Nanobody design against the L-rhamnose-binding lectin ELEL-1-like from Branchiostoma

Target sequence: MKTFVVLAFVLAAFFAPSEQLNIVTCEHRTMVLTCGAEEEMVVVAANYGRTSSSPCGGPIQNLRCYAGNSLRIVRNDCNGKSACRVTASNAVFGDPCVGTFKYLEVSYYCRRPL

Starting nanobody, numbered sequentially along the chain: QVQLQESGGGLVQPGGSLRLSCAASGRISSVYLMSWFRQAPGKEREFVATAAWGNDFTFYADSVQGRFTVSRDNAKNTVYLQMNSLKPEDTAVYYCAIGQGTSDPSAYEYWGQGTQVTVSS

Here is the predicted structure of the unmutated complex.
Amino acid sequence: MKTFVVLAFVLAAFFAPSEQLNIVTCEHRTMVLTCGAEEEMVVVAANYGRTSSSPCGGPIQNLRCYAGNSLRIVRNDCNGKSACRVTASNAVFGDPCVGTFKYLEVSYYCRRPL
Amino acid sequence: QVQLQESGGGLVQPGGSLRLSCAASGRISSVYLMSWFRQAPGKEREFVATAAWGNDFTFYADSVQGRFTVSRDNAKNTVYLQMNSLKPEDTAVYYCAIGQGTSDPSAYEYWGQGTQVTVSS
């Protein structure tokens, strides 16, 4: 009984809701990611391209559009910071699909540094 | 539930200055941005500046960089926009907004009613 309570507390503390944030920013706009001043962000996913017709308007020629460098670029700019900005542009990521209006999608969470 | 109230708009000559205030009622999460947008007649609402609520991060549109300064006072639940070297093209209704993670107006959940800024001789 007491061992399960300790384990549940540890599991809850380890998996306590760190709010995972999912942010979409249209092509030509700037994504601004933030945490609290004593927190740092951990980027878990990123794509510059288009995989859905719903976000942002504009021409859609391709729904299998992703820049393979997206996660690396966003992590380099943002991981470990309490705030960062990333411009959703071909200049930053390359153009993974000419003629399709693109967006940057990032998932991240905030944590206190160890 | 957050409500926003802008103030400080008015008529000013080119080269002049104004300071806008945006007071929020209610609690603001540390991951939120408090941002200024503006809309001139016949134009789309455009991003002006943002201040992060939980840290000292700020970001400005190119058209206002170096002329406008955004700041916040967490104790008063208020963000400010100091506008210097005003130009006729700065004429617009200025809106305060609260949202997450983008300068895109579609990502902002809470909006004020706006305050008019007019720059003319």

All structures and binding changes here are computed predictions, not measurements.

1. Problem: The starting nanobody is our template. What do G to R at position 54 and N to R at position 55, both in CDR2, do to it?

Solution: This mutant scores far below the template and has no reliable pose. In the template, G54 forms a backbone hydrogen bond with target A37, while N55 packs against A37 and hydrogen-bonds to the target backbone at C35 and S82. Arginines may be too bulky here, though neither change can be blamed alone.

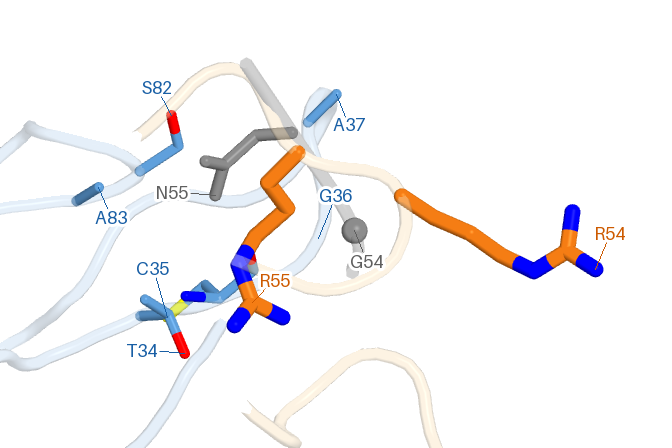
Changes G54R and N55R, laid onto the template's pose near target C35, A37 and S82, with old side chains gray, new ones orange and target residues blue. In every panel, a dashed line is a polar contact in that particular model; the text counts only contacts that most of the models share.

2. Problem: How does G to A at position 101, in CDR3, fare?

Solution: It is predicted to impair binding greatly. Binder G101 forms a backbone hydrogen bond with V32, on a target strand. Alanine loses this bond and only grazes target I23, T25 and V32, and binder S103 loses its backbone pairing with target T30. Even a methyl group seems to hold the backbones apart.

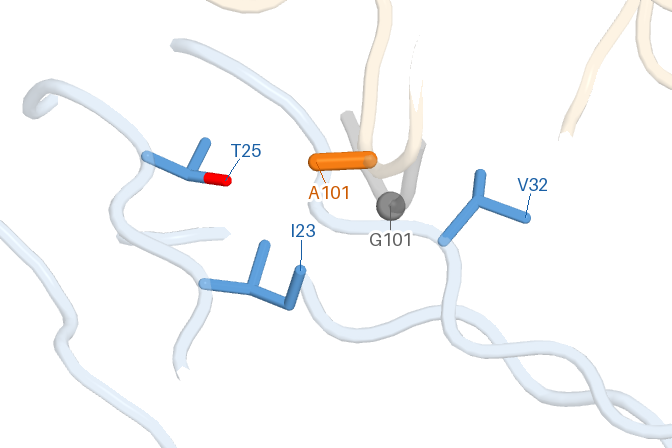
The G101A change beside target I23, T25 and V32.

3. Problem: What about G to T at position 101?

Solution: The mutant scores far below the template. The glycine's bond to target V32 gives way to an uncertain pose. Threonine branches close to the backbone and probably crowds the same tight spot.

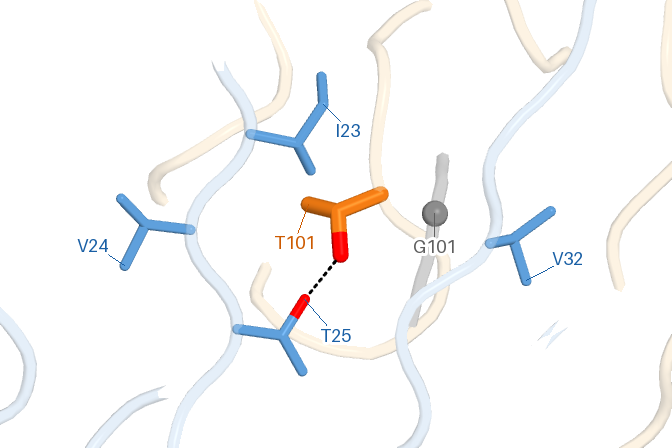
The G101T change with target I23, V24, T25 and V32.

4. Problem: What follows from N to H at position 55?

Solution: Predicted binding is much impaired. Histidine keeps the asparagine's hydrogen bonds to target C35 and S82, and extends its packing from A37 to S82 and A83. However, the pose shifts and binder V31 loses contact with target L21. The ring apparently fits only at a cost elsewhere.

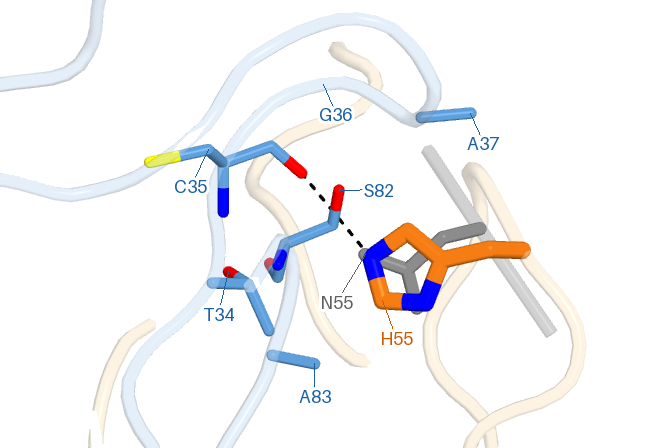
The N55H change near target C35, A37, S82 and A83.

5. Problem: Does S to H at position 30, in CDR1, matter?

Solution: The mutant scores about level with the template, which stays as it is. Serine only brushes target T34, C35 and G36, whereas histidine packs against G36 and hydrogen-bonds to E39. New contacts need not bring a net gain.

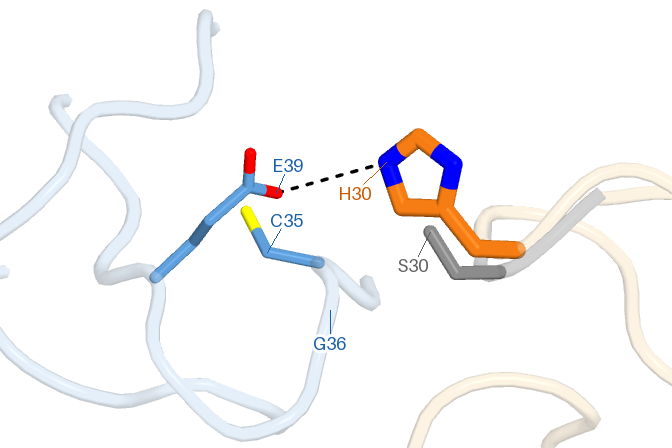
The S30H change beside target C35, G36 and E39.

6. Problem: What is the effect of N to W at position 55?

Solution: Tryptophan scores far below asparagine. No dependable pose emerges. The large ring probably cannot fit where the small amide bonds to the target backbone at C35 and S82.

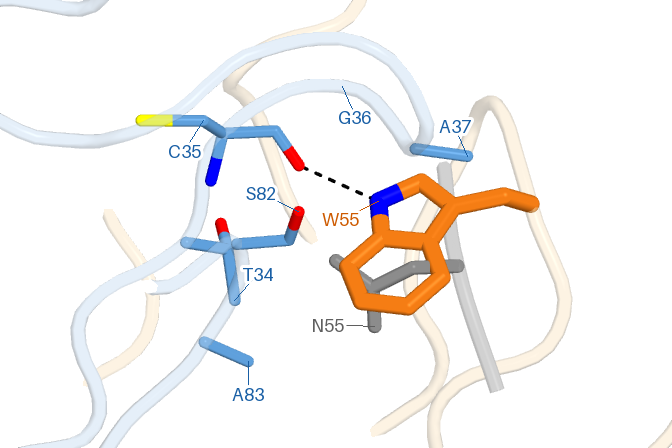
The N55W change with target C35, A37, S82 and A83.

7. Problem: How does F to I at position 57, in CDR2, compare?

Solution: The change is predicted to impair binding. Phenylalanine lies across target V32, A83, C84 and R85, but isoleucine retains only A83. A broad ring seems to cover this patch better than a branched chain.

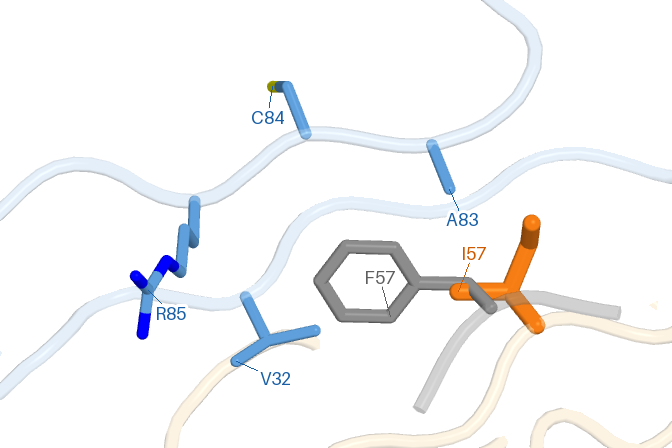
The F57I change against target V32, A83, C84 and R85.

8. Problem: And F to I at position 59, in the same loop?

Solution: This mutant scores below the template. Phenylalanine packs against target T30 and R85, while isoleucine keeps R85 and trades T30 for V32. A flat ring may suit the arginine's surface better.

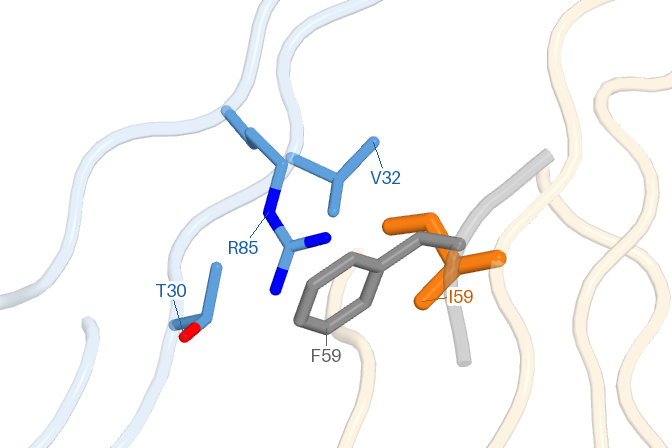
The F59I change near target T30, V32 and R85.

9. Problem: What does G to Y at position 101 do?

Solution: A large impairment of binding is predicted. The model cannot place this mutant with confidence. A ring presumably blocks the close approach to target V32 that glycine allows.

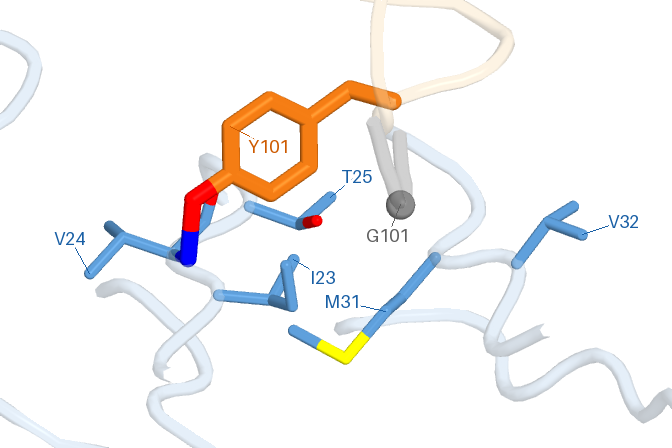
The G101Y change with target I23, T25, M31 and V32.

10. Problem: What happens with L to I at position 33, in CDR1, plus G to N at position 101?

Solution: The pair scores far below the template. Both original residues contact target V32, L33 by packing and G101 through its backbone, and the mutant has no clear pose. The earlier results at 101 suggest that losing glycine is enough, but the isoleucine's effect is unknown.

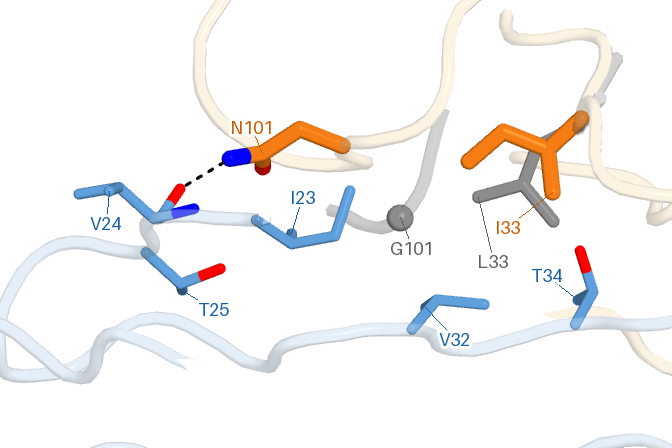
The L33I and G101N changes around target T25, V32 and T34.

11. Problem: How does N to Q at position 55 fare alongside T to M at position 102, in CDR3?

Solution: Together they are predicted to impair binding severely. The pose is unresolved. Glutamine holds its amide one carbon farther out, perhaps overshooting target C35 and S82, and methionine lacks the threonine hydroxyl suited to hydrogen-bonding with target T25. Either or both could be responsible.

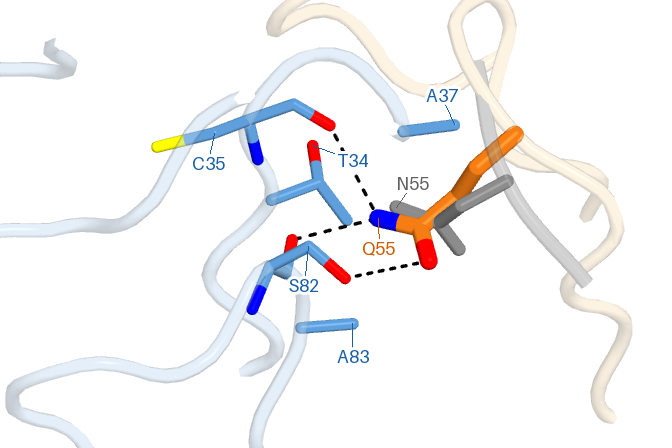
The N55Q change near target C35, A37 and S82.

12. Problem: What comes of D to S at position 104, in CDR3?

Solution: The mutant scores below the template. Aspartate lightly touches target C26 and R29, while serine makes no lasting contact. The negative charge may help near the positive R29 even without a close bond.

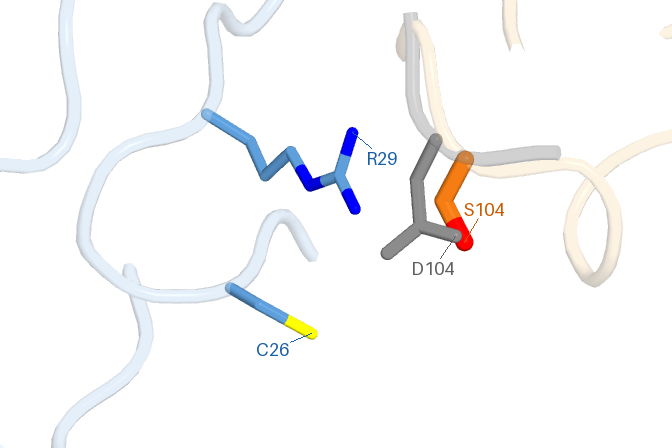
The D104S change beside target C26 and R29.

13. Problem: What does E to Q at position 109, in CDR3, do?

Solution: Predicted binding is essentially unchanged, and the template keeps E109. Neither side chain stays in contact with the target, which probably explains why removing the charge matters little.

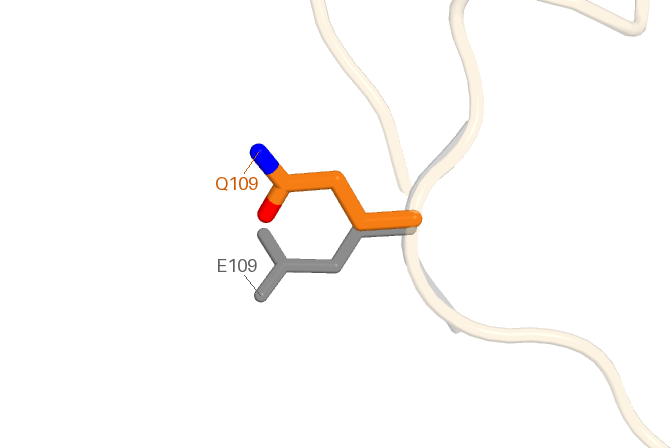
The E109Q change, with no target residue close enough to draw.

14. Problem: How does T to Y at position 102 compare?

Solution: Tyrosine is predicted to impair binding. It replaces the hydrogen bond to target T25 with packing on T30 and V32. Meanwhile, binder G101 and S103 lose their backbone pairing with the target, and binder F59 loses target T30. The ring seems to pry CDR3 off the strand.

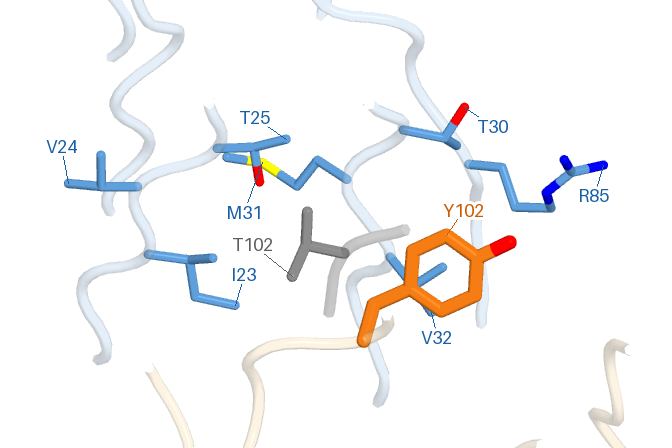
The T102Y change among target T25, T30, V32 and R85.

15. Problem: What results from L to G at position 33 with T to V at position 102?

Solution: This mutant falls far below the template in score, with no trustworthy pose. Glycine removes the side chain that packs on target V32. Valine keeps threonine's shape but has no hydroxyl to offer target T25. The two effects cannot be separated.

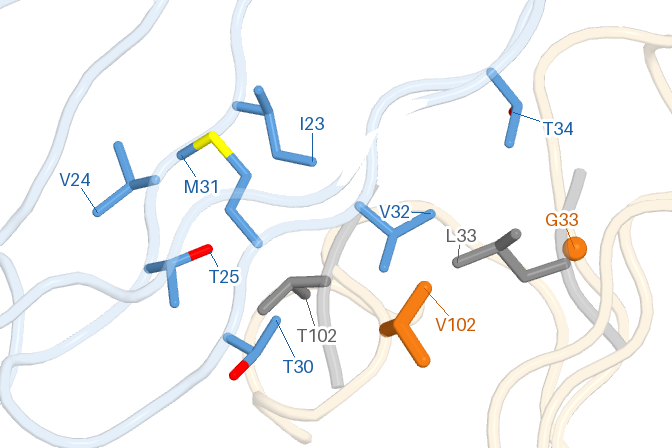
The L33G and T102V changes around target T25, V32 and T34.

16. Problem: What is the effect of V to T at position 31, in CDR1?

Solution: The mutant scores above the template and becomes the new template. Like valine, threonine packs against target L21 and hydrogen-bonds through its backbone to target T34, so the contacts do not explain the gain. A more polar group of the same shape may suit these surroundings.

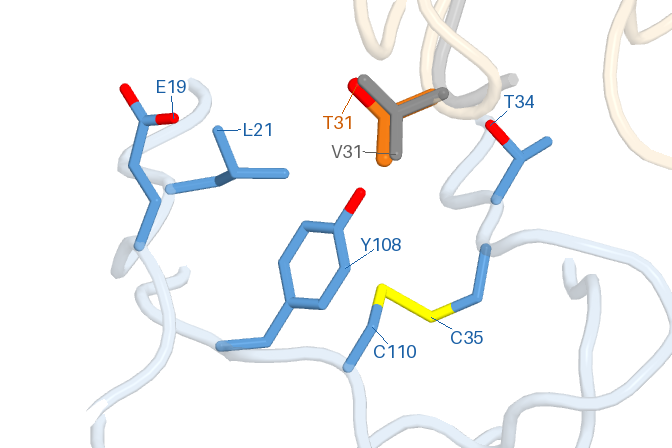
The V31T change near target L21, T34 and Y108.

17. Problem: What does S to V at position 103, in CDR3, do?

Solution: It is predicted to improve binding, so the template now carries T31 and V103. Valine keeps the backbone pairing with target T30 and exchanges serine's additional hydrogen bond there for packing on T30 and V32. Binder D104 gains a salt bridge to target R29 and a hydrogen bond to the C26 backbone, while binder T102 loses packing on target T25. A nonpolar side chain probably seats the loop better.

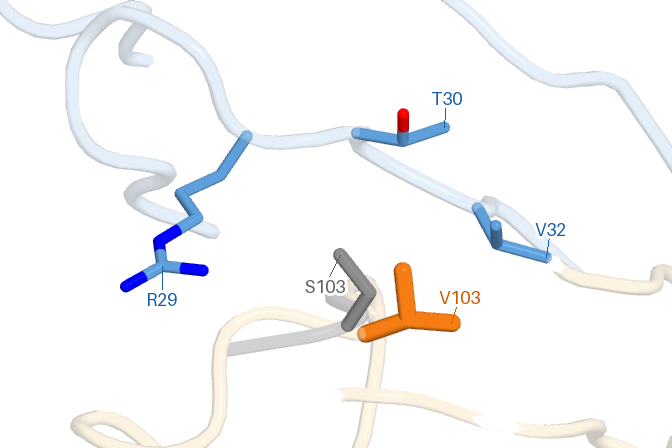
The S103V change beside target R29, T30 and V32.

18. Problem: How does V to L at position 103 fare with E to K at position 109?

Solution: The pair scores above the template, and both changes are kept. Leucine makes the same contacts as valine with target T30 and V32, and lysine, like glutamate, has no stable target contact. Binder F59 loses target T30, and binder D104 loses its salt bridge. These contacts do not account for the gain, and neither change can be credited alone.

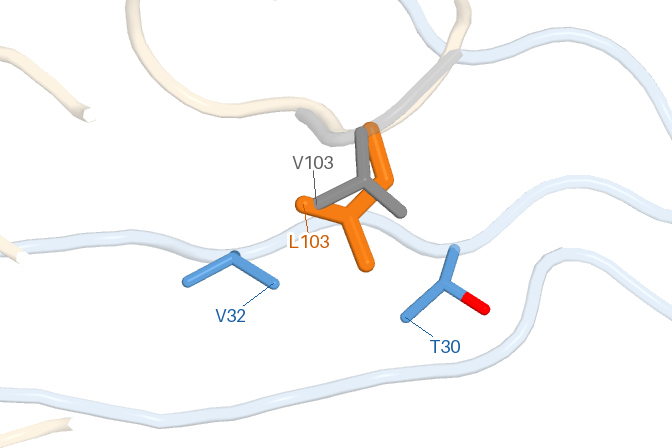
The V103L change against target T30 and V32.

The best design carries T31, L103 and K109. It scores far above the starting nanobody and has a confidently predicted interface.

Final sequence: QVQLQESGGGLVQPGGSLRLSCAASGRISSTYLMSWFRQAPGKEREFVATAAWGNDFTFYADSVQGRFTVSRDNAKNTVYLQMNSLKPEDTAVYYCAIGQGTLDPSAYKYWGQGTQVTVSS

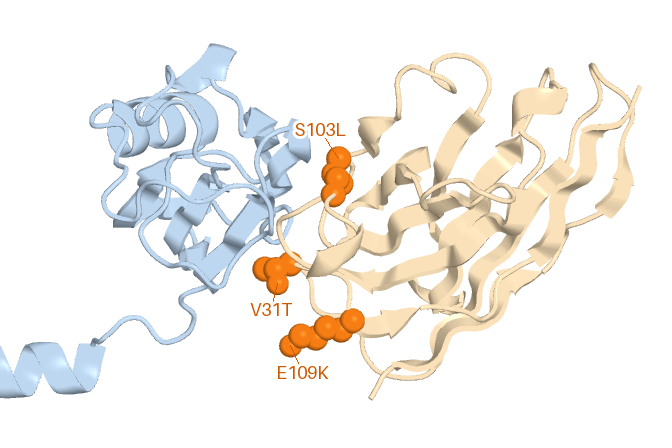
The whole final complex, with the target pale blue, the binder pale orange and side chains that differ from the start as orange spheres.

Against this target, the predictions favor a CDR3 that pairs backbone to backbone with the strand bearing target T30 and V32. That calls for glycine at binder position 101, threonine at 102 to hydrogen-bond with target T25, and a nonpolar valine or leucine at 103. Aspartate is preferred to serine at 104, beside target R29.

In CDR2, they favor keeping G54 and the compact amide of N55 against the target loops at C35, A37 and S82. Phenylalanine is preferred to isoleucine at binder positions 57 and 59, covering target V32, A83 and R85. In CDR1, threonine is favored over valine at 31, next to target L21 and T34. Binder L33 packs on target V32, though it is never changed alone.

The predictions argue against any side chain at binder position 101, larger residues at 55, and tyrosine at 102. Extra contacts appear to count for little when they shift the pose or break the backbone pairing.